Mutational analysis of a minibinder against Immunity protein 51

The site on Immunity protein 51 from Bacteroidota poses a mixed chemical problem. Nonpolar side chains, which favor burial, lie among charged groups, which are costly to remove from water, and a binder has to accommodate both across strands, helices and loops. Here an 81-residue helical minibinder is mutated stepwise, and each mutant is compared with the working design, the best one up to that point. All structures and binding effects come from computation, and none is measured.

Target sequence: MYKYYFRPGYQSGNLLIEVFDGAENETFVSDFVHALGEINPKMTDVLDLWMNDEVLLTYDSEIGPFTISKDIWGFAFITAENNQEGLGKINSVLEKSEFFEKVEVDFENYK

Starting binder sequence: SERRRRRRIRRRFEELLEALQFILDRTGNPRYRRRLRRLIKRARILKSILDASGVDEEVVEVPLEELAKRVAELVEEIEDD

This is the structural model for those sequences.
């Protein structure tokens, strides 16, 4: 249903999750947070980045903090700058979900 | 209660979206129409997070008030033009 990459940011040392298909649906945030139920995510803030046409949703969880970025063009990104181990655990949880499909990528394409 | 607060915030988003659509339907200037459509998209994103578990309605209320202010400013701009 939702399709994502687990990949580096361009010219970055940090990994991210890019949801490239299905994130425009109004159900996306609810479905994503539901899929992460085992880590008990709690939303701590909503940051309206008006100039970037995006909204940042910040979360605490049992595996540490992460951020969901949603833009008005239908993409979503999950980042965890100071919690890369936690991001890897999020990817592992998504791999078990029947509603999320990981599409493999070559990390060399993002140098 | 949290349920009553959530219903109130959702209703405010719905009212804002209705107002934006009403203005969009009556506005011909393409620059204003583009700005109205961006505001509509942003409002829909913000409204959609109310359905997620673990949401704190207070943190959604701040961007709602900011959005309402930006809508009011755009309306004044259109009316003055």
């Amino acid at each position: 249903m939702y399709k994502y990459y687990f990949r580096p940011g361009y010219q970055s040392g940090n990994l991210l999750i890019e949801v490239f298909d299905g994130a425009e649906n109004e159900t996306f945030v609810s479905d994503f947070v539901h899929a992460l139920g085992e880590i008990n995510p709690k939303m701590t803030d909503v940051l309206d980045l008006w100039m970037n046409d995006e909204v940042l949703l910040t979360y605490d969880s049992e595996i540490g903090p992460f951020t969901i970025s949603k833009d008005i063009w239908g993409f979503a990104f999950i980042t965890a700058e100071n919690n890369q181990e936690g991001l890897g655990k999020i990817n592992s949880v998504l791999e078990k979900s029947e509603f999320f499909e990981k599409v493999e990528v070559d990390f060399e394409n993002y140098k | 209660s949290e349920r009553r607060r959530r219903r109130r915030i959702r209703r405010r988003f719905e009212e804002l979206l209705e107002a934006l659509q009403f203005i969009l339907d009556r506005t011909g200037n393409p620059r204003y129409r583009r700005r109205l459509r961006r505001l509509i998209k942003r409002a829909r994103i913000l409204k959609s997070i109310l359905d997620a578990s673990g949401v704190d309605e207070e943190v959604v209320e701040v961007p709602l008030e900011e959005l309402a202010k930006r809508v009011a400013e755009l309306v004044e701009e259109i009316e003055d033009d």

In the starting model, the binder meets the target through helix 2, the loop that follows it, and helix 3.

For V59L, in helix 3, the predicted verdict is an improved binder. Binder Val59 rests against target Asp45, whereas leucine, one carbon longer, spans Met43, Thr44 and Asp45 along the same strand. The gain probably comes from covering more of this strand, including its nonpolar methionine. V59L enters the working design.

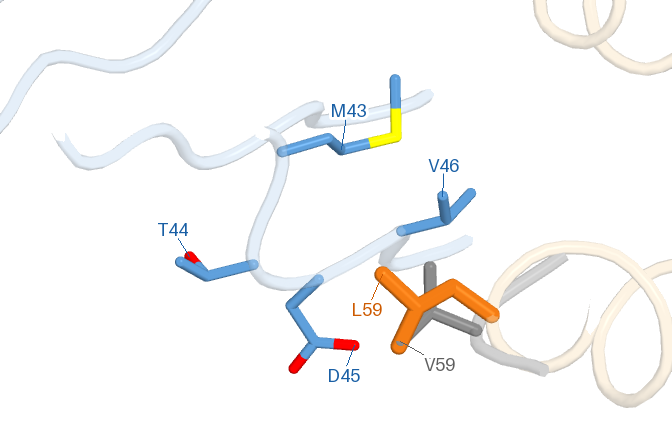
V59L is shown with the old side chain in gray, the new one in orange, and target Met43, Thr44, Asp45 and Val46 in blue. In every panel, a dashed line is a polar contact in that particular model; the text follows the consensus of the predictions, so the two can differ.

With R42E and R44M, both in helix 2, the binder is predicted to underperform the working design. Binder Arg42 lies against target Trp50 and forms salt bridges with Asp48 and Asp53. Glutamate gives these up and brings a negative charge close to Asp48. Position 44 only grazes target Glu26 with either side chain, and elsewhere binder Asp51 loses its backbone hydrogen bond to target Ser30. Charge reversal at an acidic patch is the likelier cause, although the mutations are not separated. Neither is kept.

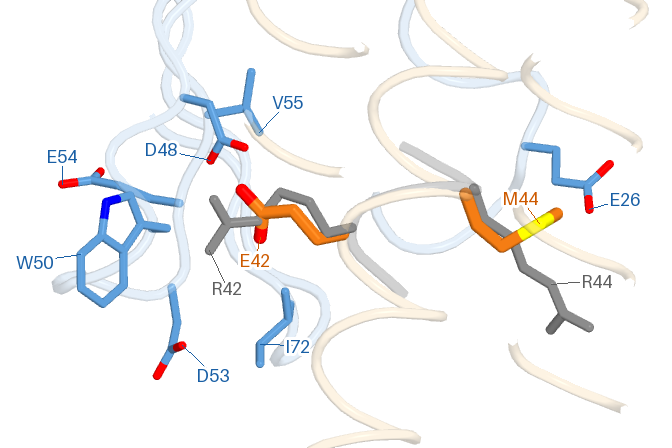
R42E and R44M are shown with target residues including Glu26, Asp48, Trp50 and Asp53.

I45L and I49V, when placed in helix 2 of the working design, leave predicted binding about where it was. Leu45 retains the contacts of isoleucine with target Val55 and Lys70 but exchanges Ile72 for Asp71, and binder Lys41 gains a contact with target Trp73. The smaller Val49 still reaches target Met43 and Leu57. Both positions stay aliphatic and cover similar surface, which may explain the tolerance. The pair is not adopted.

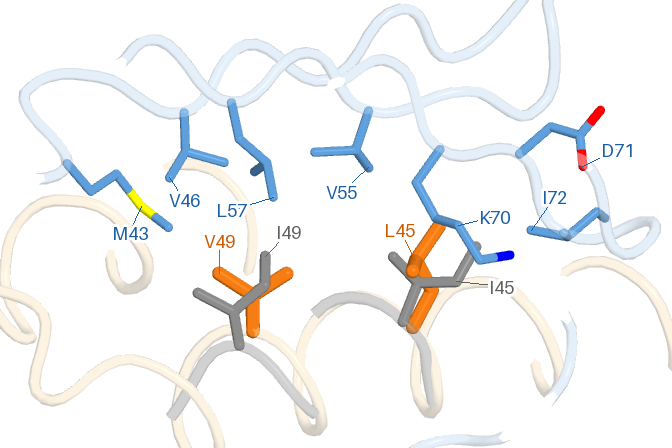
I45L and I49V are shown with target Met43, Val46, Val55, Leu57, Lys70, Asp71 and Ile72.

Applied alone, I49V is predicted to be neutral for binding. Valine again meets target Met43 and Leu57, so the extra carbon of isoleucine appears dispensable. Comparison with the preceding mutant also suggests that I45L has little effect alongside Val49. The working design retains Ile49.

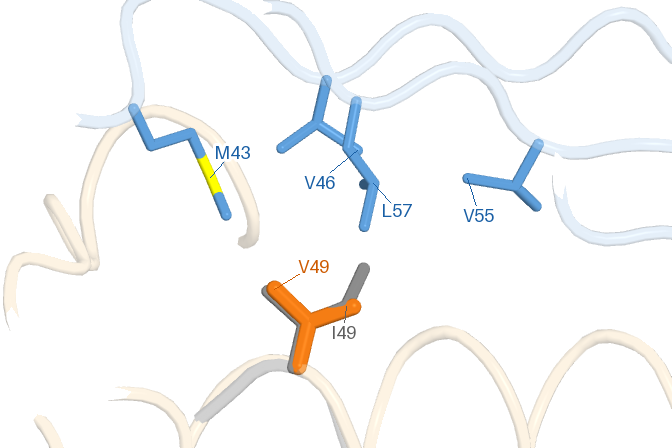
I49V is shown with target Met43, Val46, Val55 and Leu57.

As a result of G54I in the loop and R70D in helix 3, much predicted affinity is lost. Gly54 only brushes target Met43, while Ile54 reaches Val33 and Pro41. Asp70, however, abandons the contact that arginine makes with target Trp50. Binder Leu39 also leaves Trp50, and binder Arg42 loses its salt bridge with target Asp53. A short carboxylate is a poor substitute for arginine beside an aromatic ring, and isoleucine may strain a loop shaped around glycine. Either could be responsible, and both are discarded.

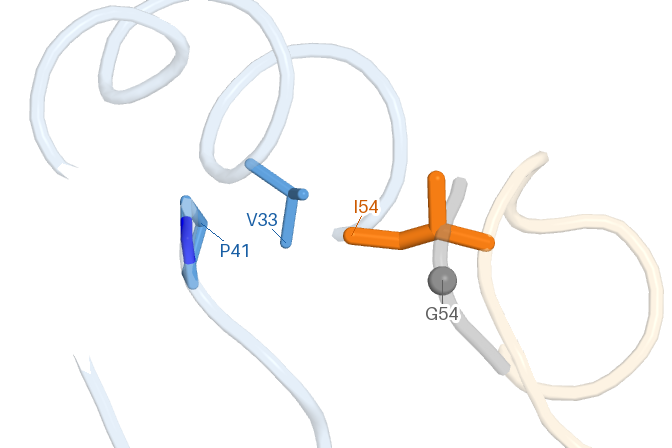
G54I is shown with target Val33 and Pro41.

In silico, the mutant carrying K47R in helix 2 and S53P in the loop improves in affinity over the working design. Lys47 has no lasting partner, whereas Arg47 forms a salt bridge with target Glu26. Ser53 skims target Val33, whereas Pro53 sits against Ser30, Val33 and His34 on a target helix. Binder Leu59 also picks up target Val46. Proline offers a nonpolar ring and may stiffen the loop, but its contribution cannot be separated from that of the new charge pair. Both mutations are carried forward.

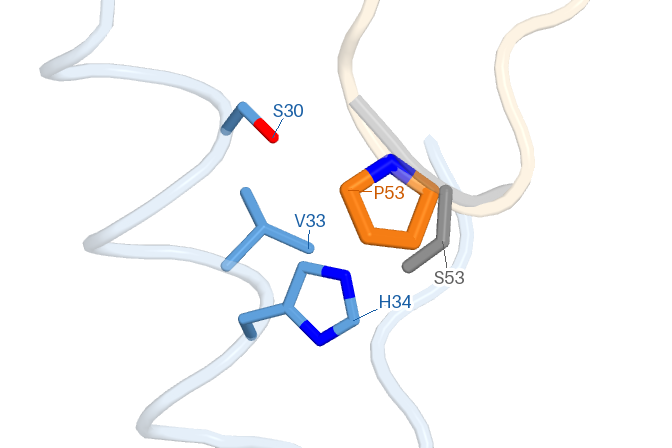
S53P is shown with target Ser30, Val33 and His34.

For E2R in helix 1 with S48G in helix 2, the computed verdict is an equivalent binder. Position 2 makes no sustained contact with either charge. Glycine gives up most of the contact between Ser48 and target Glu26, and binder Arg44 no longer leans on that glutamate. In possible compensation, binder Arg47 settles against Glu26 and binder Ile49 against target Val29. The working design is unchanged.

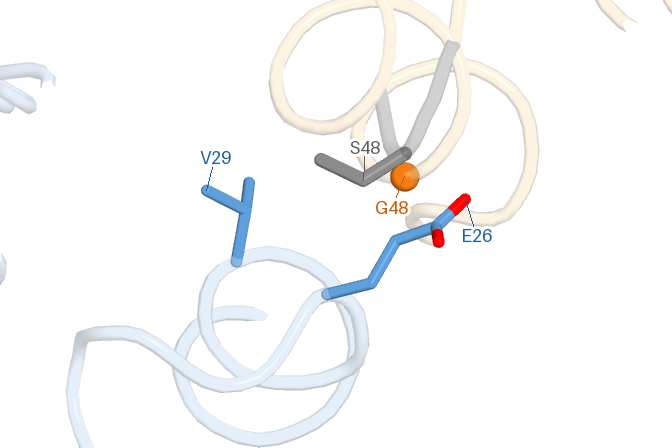
S48G is shown with target Glu26 and Val29.

With N29K in a loop and R44K in helix 2, the binder is expected to perform like the working design. Binder position 29 does not engage the target before or after mutation. Arg44, which in the current model lies along target Glu26 and forms a salt bridge with it, becomes a lysine that scarcely reaches it. That bridge seems to add little, perhaps because binder Arg47 pairs with the same carboxylate. Neither mutation is retained.

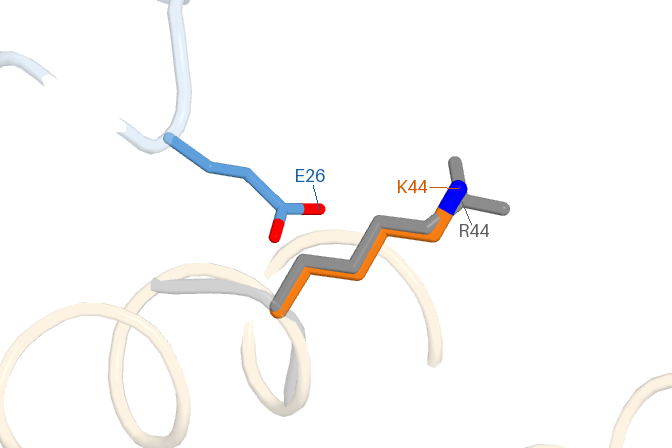
R44K is shown with target Glu26.

R44K, placed in the working design by itself, leaves modelled binding essentially unchanged. Lysine here lies against target Glu26 without forming the salt bridge. The single mutant supports the inference that this bridge is dispensable and implies that N29K has little effect of its own. Arg44 stays.

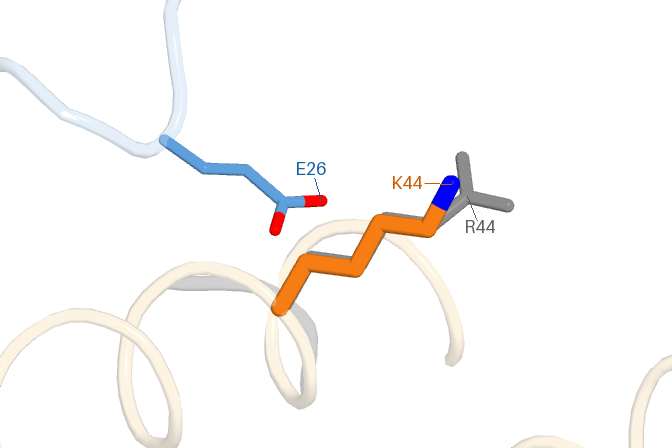
R44K appears beside target Glu26.

Applied together, I45W in helix 2 and R70W in helix 3 are predicted to be strongly detrimental to binding. Trp45 keeps target Val55 and Lys70 but trades Ile72 for Val29. Trp70 contacts target Trp50, as arginine does. Binder Leu59 loses target Val46, while binder Gly54 gains a backbone hydrogen bond with target Met43. These modest changes do not explain so large a loss. Crowding by an indole at position 45 and removal of the positive charge at position 70 are both plausible causes. The pair is dropped.

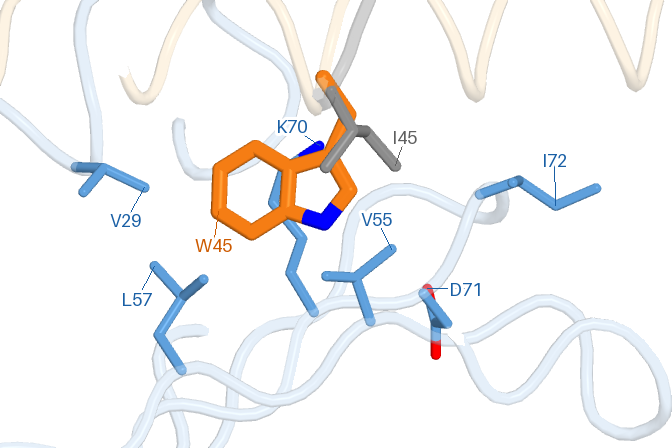
I45W is shown with target Val29, Val55, Leu57, Lys70, Asp71 and Ile72.

As a result of S48T, in helix 2, computed affinity falls sharply. Threonine contacts target Glu26 just as serine does. Binder Arg44 ceases to rest on Glu26 and binder Ile49 gains target Val46, but neither change accounts for the outcome, especially as Arg44 is replaceable. Since glycine is tolerated here, the added methyl group may be hard to accommodate, or branching at the beta carbon may disturb the helix. Ser48 is retained.

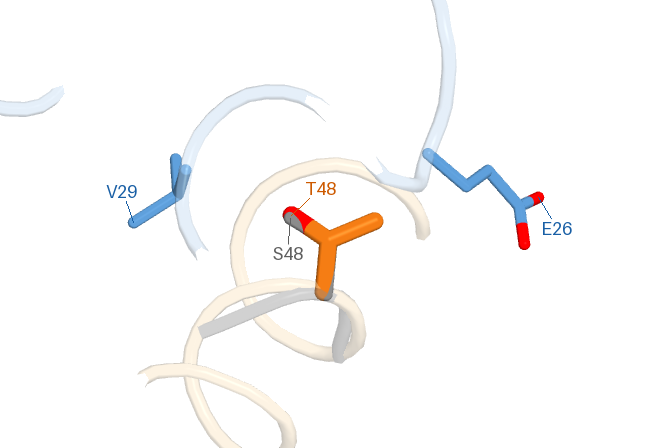
S48T is shown with target Glu26 and Val29.

In silico, I45L in helix 2 combined with D56I in the loop raises affinity above that of the working design. Leu45 again holds target Val55 and Lys70 and exchanges Ile72 for Asp71, and binder Lys41 again gains target Trp73. Asp56 has no stable contact, and Ile56 only grazes target Met43. Binder Leu46 loses target Val55, and binder Ile49 loses Met43, so the contacts offer no clear explanation. The earlier neutral result with I45L points tentatively to D56I, which removes a negative charge from a binder facing an acidic target, but no mutant isolates it. Both join the working design.

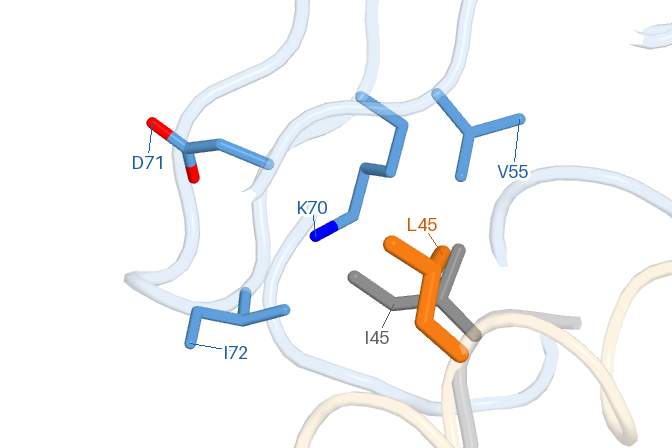
I45L is shown with target Val55, Lys70, Asp71 and Ile72.

For I49W with D51N, both in helix 2, the predicted verdict is a severely impaired binder. In the working design, Ile49 contacts target Leu57 and Asp51 makes a backbone hydrogen bond to target Ser30. The mutant cannot be placed reliably on the target, so its contacts are unknown. Tryptophan may be too large for a site that accepts isoleucine and valine, although D51N could also contribute. Neither is kept.

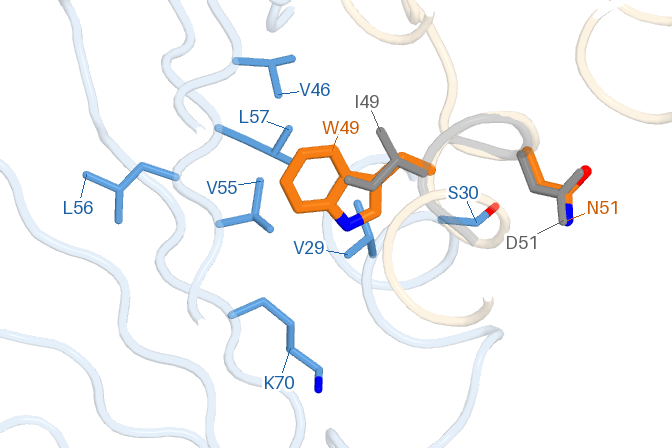
I49W and D51N are shown with target residues including Val29, Ser30, Val55 and Leu57.

With D51E alone, the binder is predicted to underperform the working design. Glutamate preserves the charge, but the backbone hydrogen bond to target Ser30 gives way to a marginal contact. Binder Ile49 gains target Val55, evidently without compensating. The shorter aspartate may better support the geometry of this bond at the end of helix 2, and it remains in place.

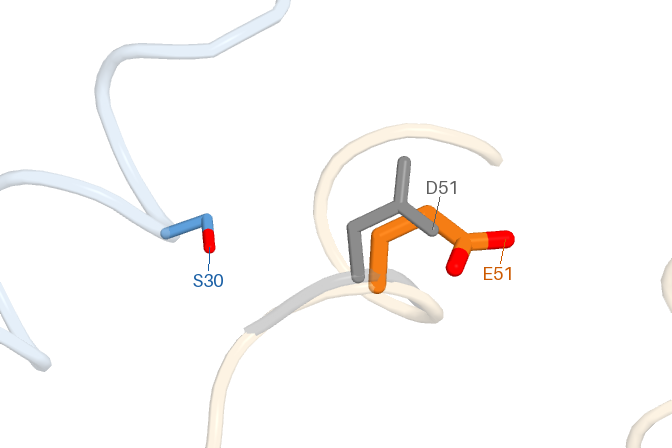
D51E is shown with target Ser30.

R38H and S48G, when placed in helix 2, leave predicted binding much as it was. His38 keeps the contacts of arginine with target Ile72 and Trp73 but lacks its salt bridge with Asp53. Gly48 has little contact with target Glu26, and binder Arg44 loses its hold on that residue, while binder Leu45 gains target Ile72. The bridge from position 38 appears expendable, possibly because binder Arg42 also pairs with Asp53. The working design is unchanged.

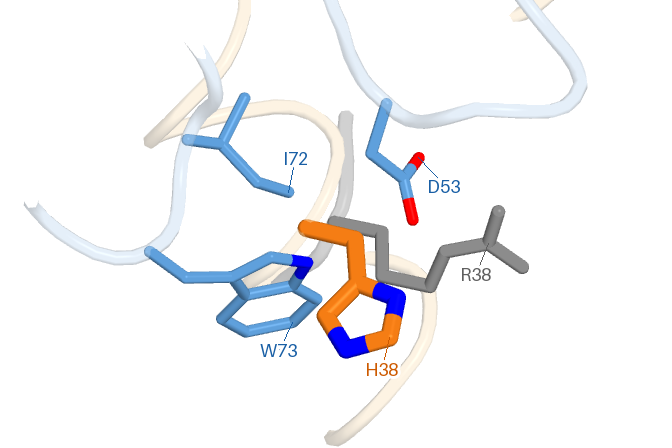
R38H is shown with target Asp53, Ile72 and Trp73.

Applied together, R38H and I49T are predicted to be highly detrimental to binding. His38 now retains only target Ile72, while Thr49 still contacts target Leu57. Binder Lys41 loses target Trp73 and binder Leu59 loses target Met43, although Gly54 of the binder gains a backbone hydrogen bond there. Because R38H is tolerated alongside S48G, suspicion falls on I49T, though a joint effect is possible. Threonine is close to valine in size, so the likely cost is a hydroxyl group placed against nonpolar surface. The pair is rejected.

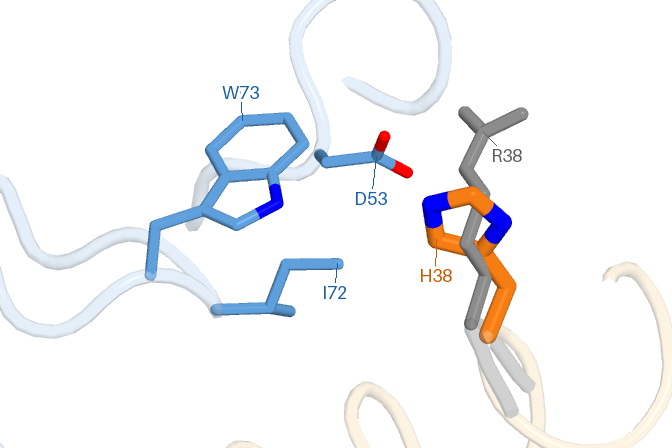
R38H appears beside target Asp53, Ile72 and Trp73.

The best design overall carries I45L, K47R, S53P, D56I and V59L. It is predicted to bind far better than the starting design, and its interface is modelled with confidence.

Final binder sequence: SERRRRRRIRRRFEELLEALQFILDRTGNPRYRRRLRRLIKRARLLRSILDAPGVIEELVEVPLEELAKRVAELVEEIEDD

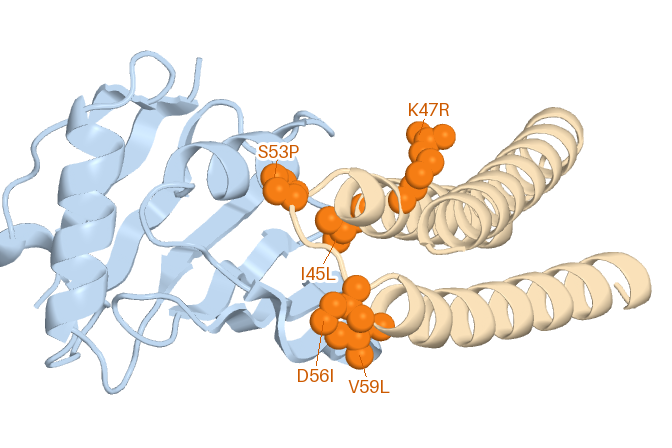
The final complex is shown with the target in pale blue, the binder in pale orange, and side chains that differ from the start as orange spheres.

The predictions favor a binder with medium-sized aliphatic side chains against the target's strands: leucine or isoleucine at position 45, isoleucine or valine at 49, and leucine at 59. Around them, the favored design places Arg42 against target Asp48, Asp53 and Trp50, Arg70 on Trp50, and residues 38 and 41 on target Ile72 and Trp73. Binder Asp51 is preferred to glutamate for the backbone hydrogen bond to target Ser30, and position 48 is best kept as small as serine or glycine. Binder Arg47, facing target Glu26, and Pro53, on the target helix, are favored as a pair, as are Leu45 and Ile56. The salt bridges from positions 38 and 44 appear optional.

The predictions argue directly against threonine at binder position 48 and glutamate at 51. On the less certain evidence of double mutants, they also disfavor acidic residues at 42 and 70, tryptophan at 45, 49 or 70, a polar side chain at 49, and isoleucine in place of Gly54.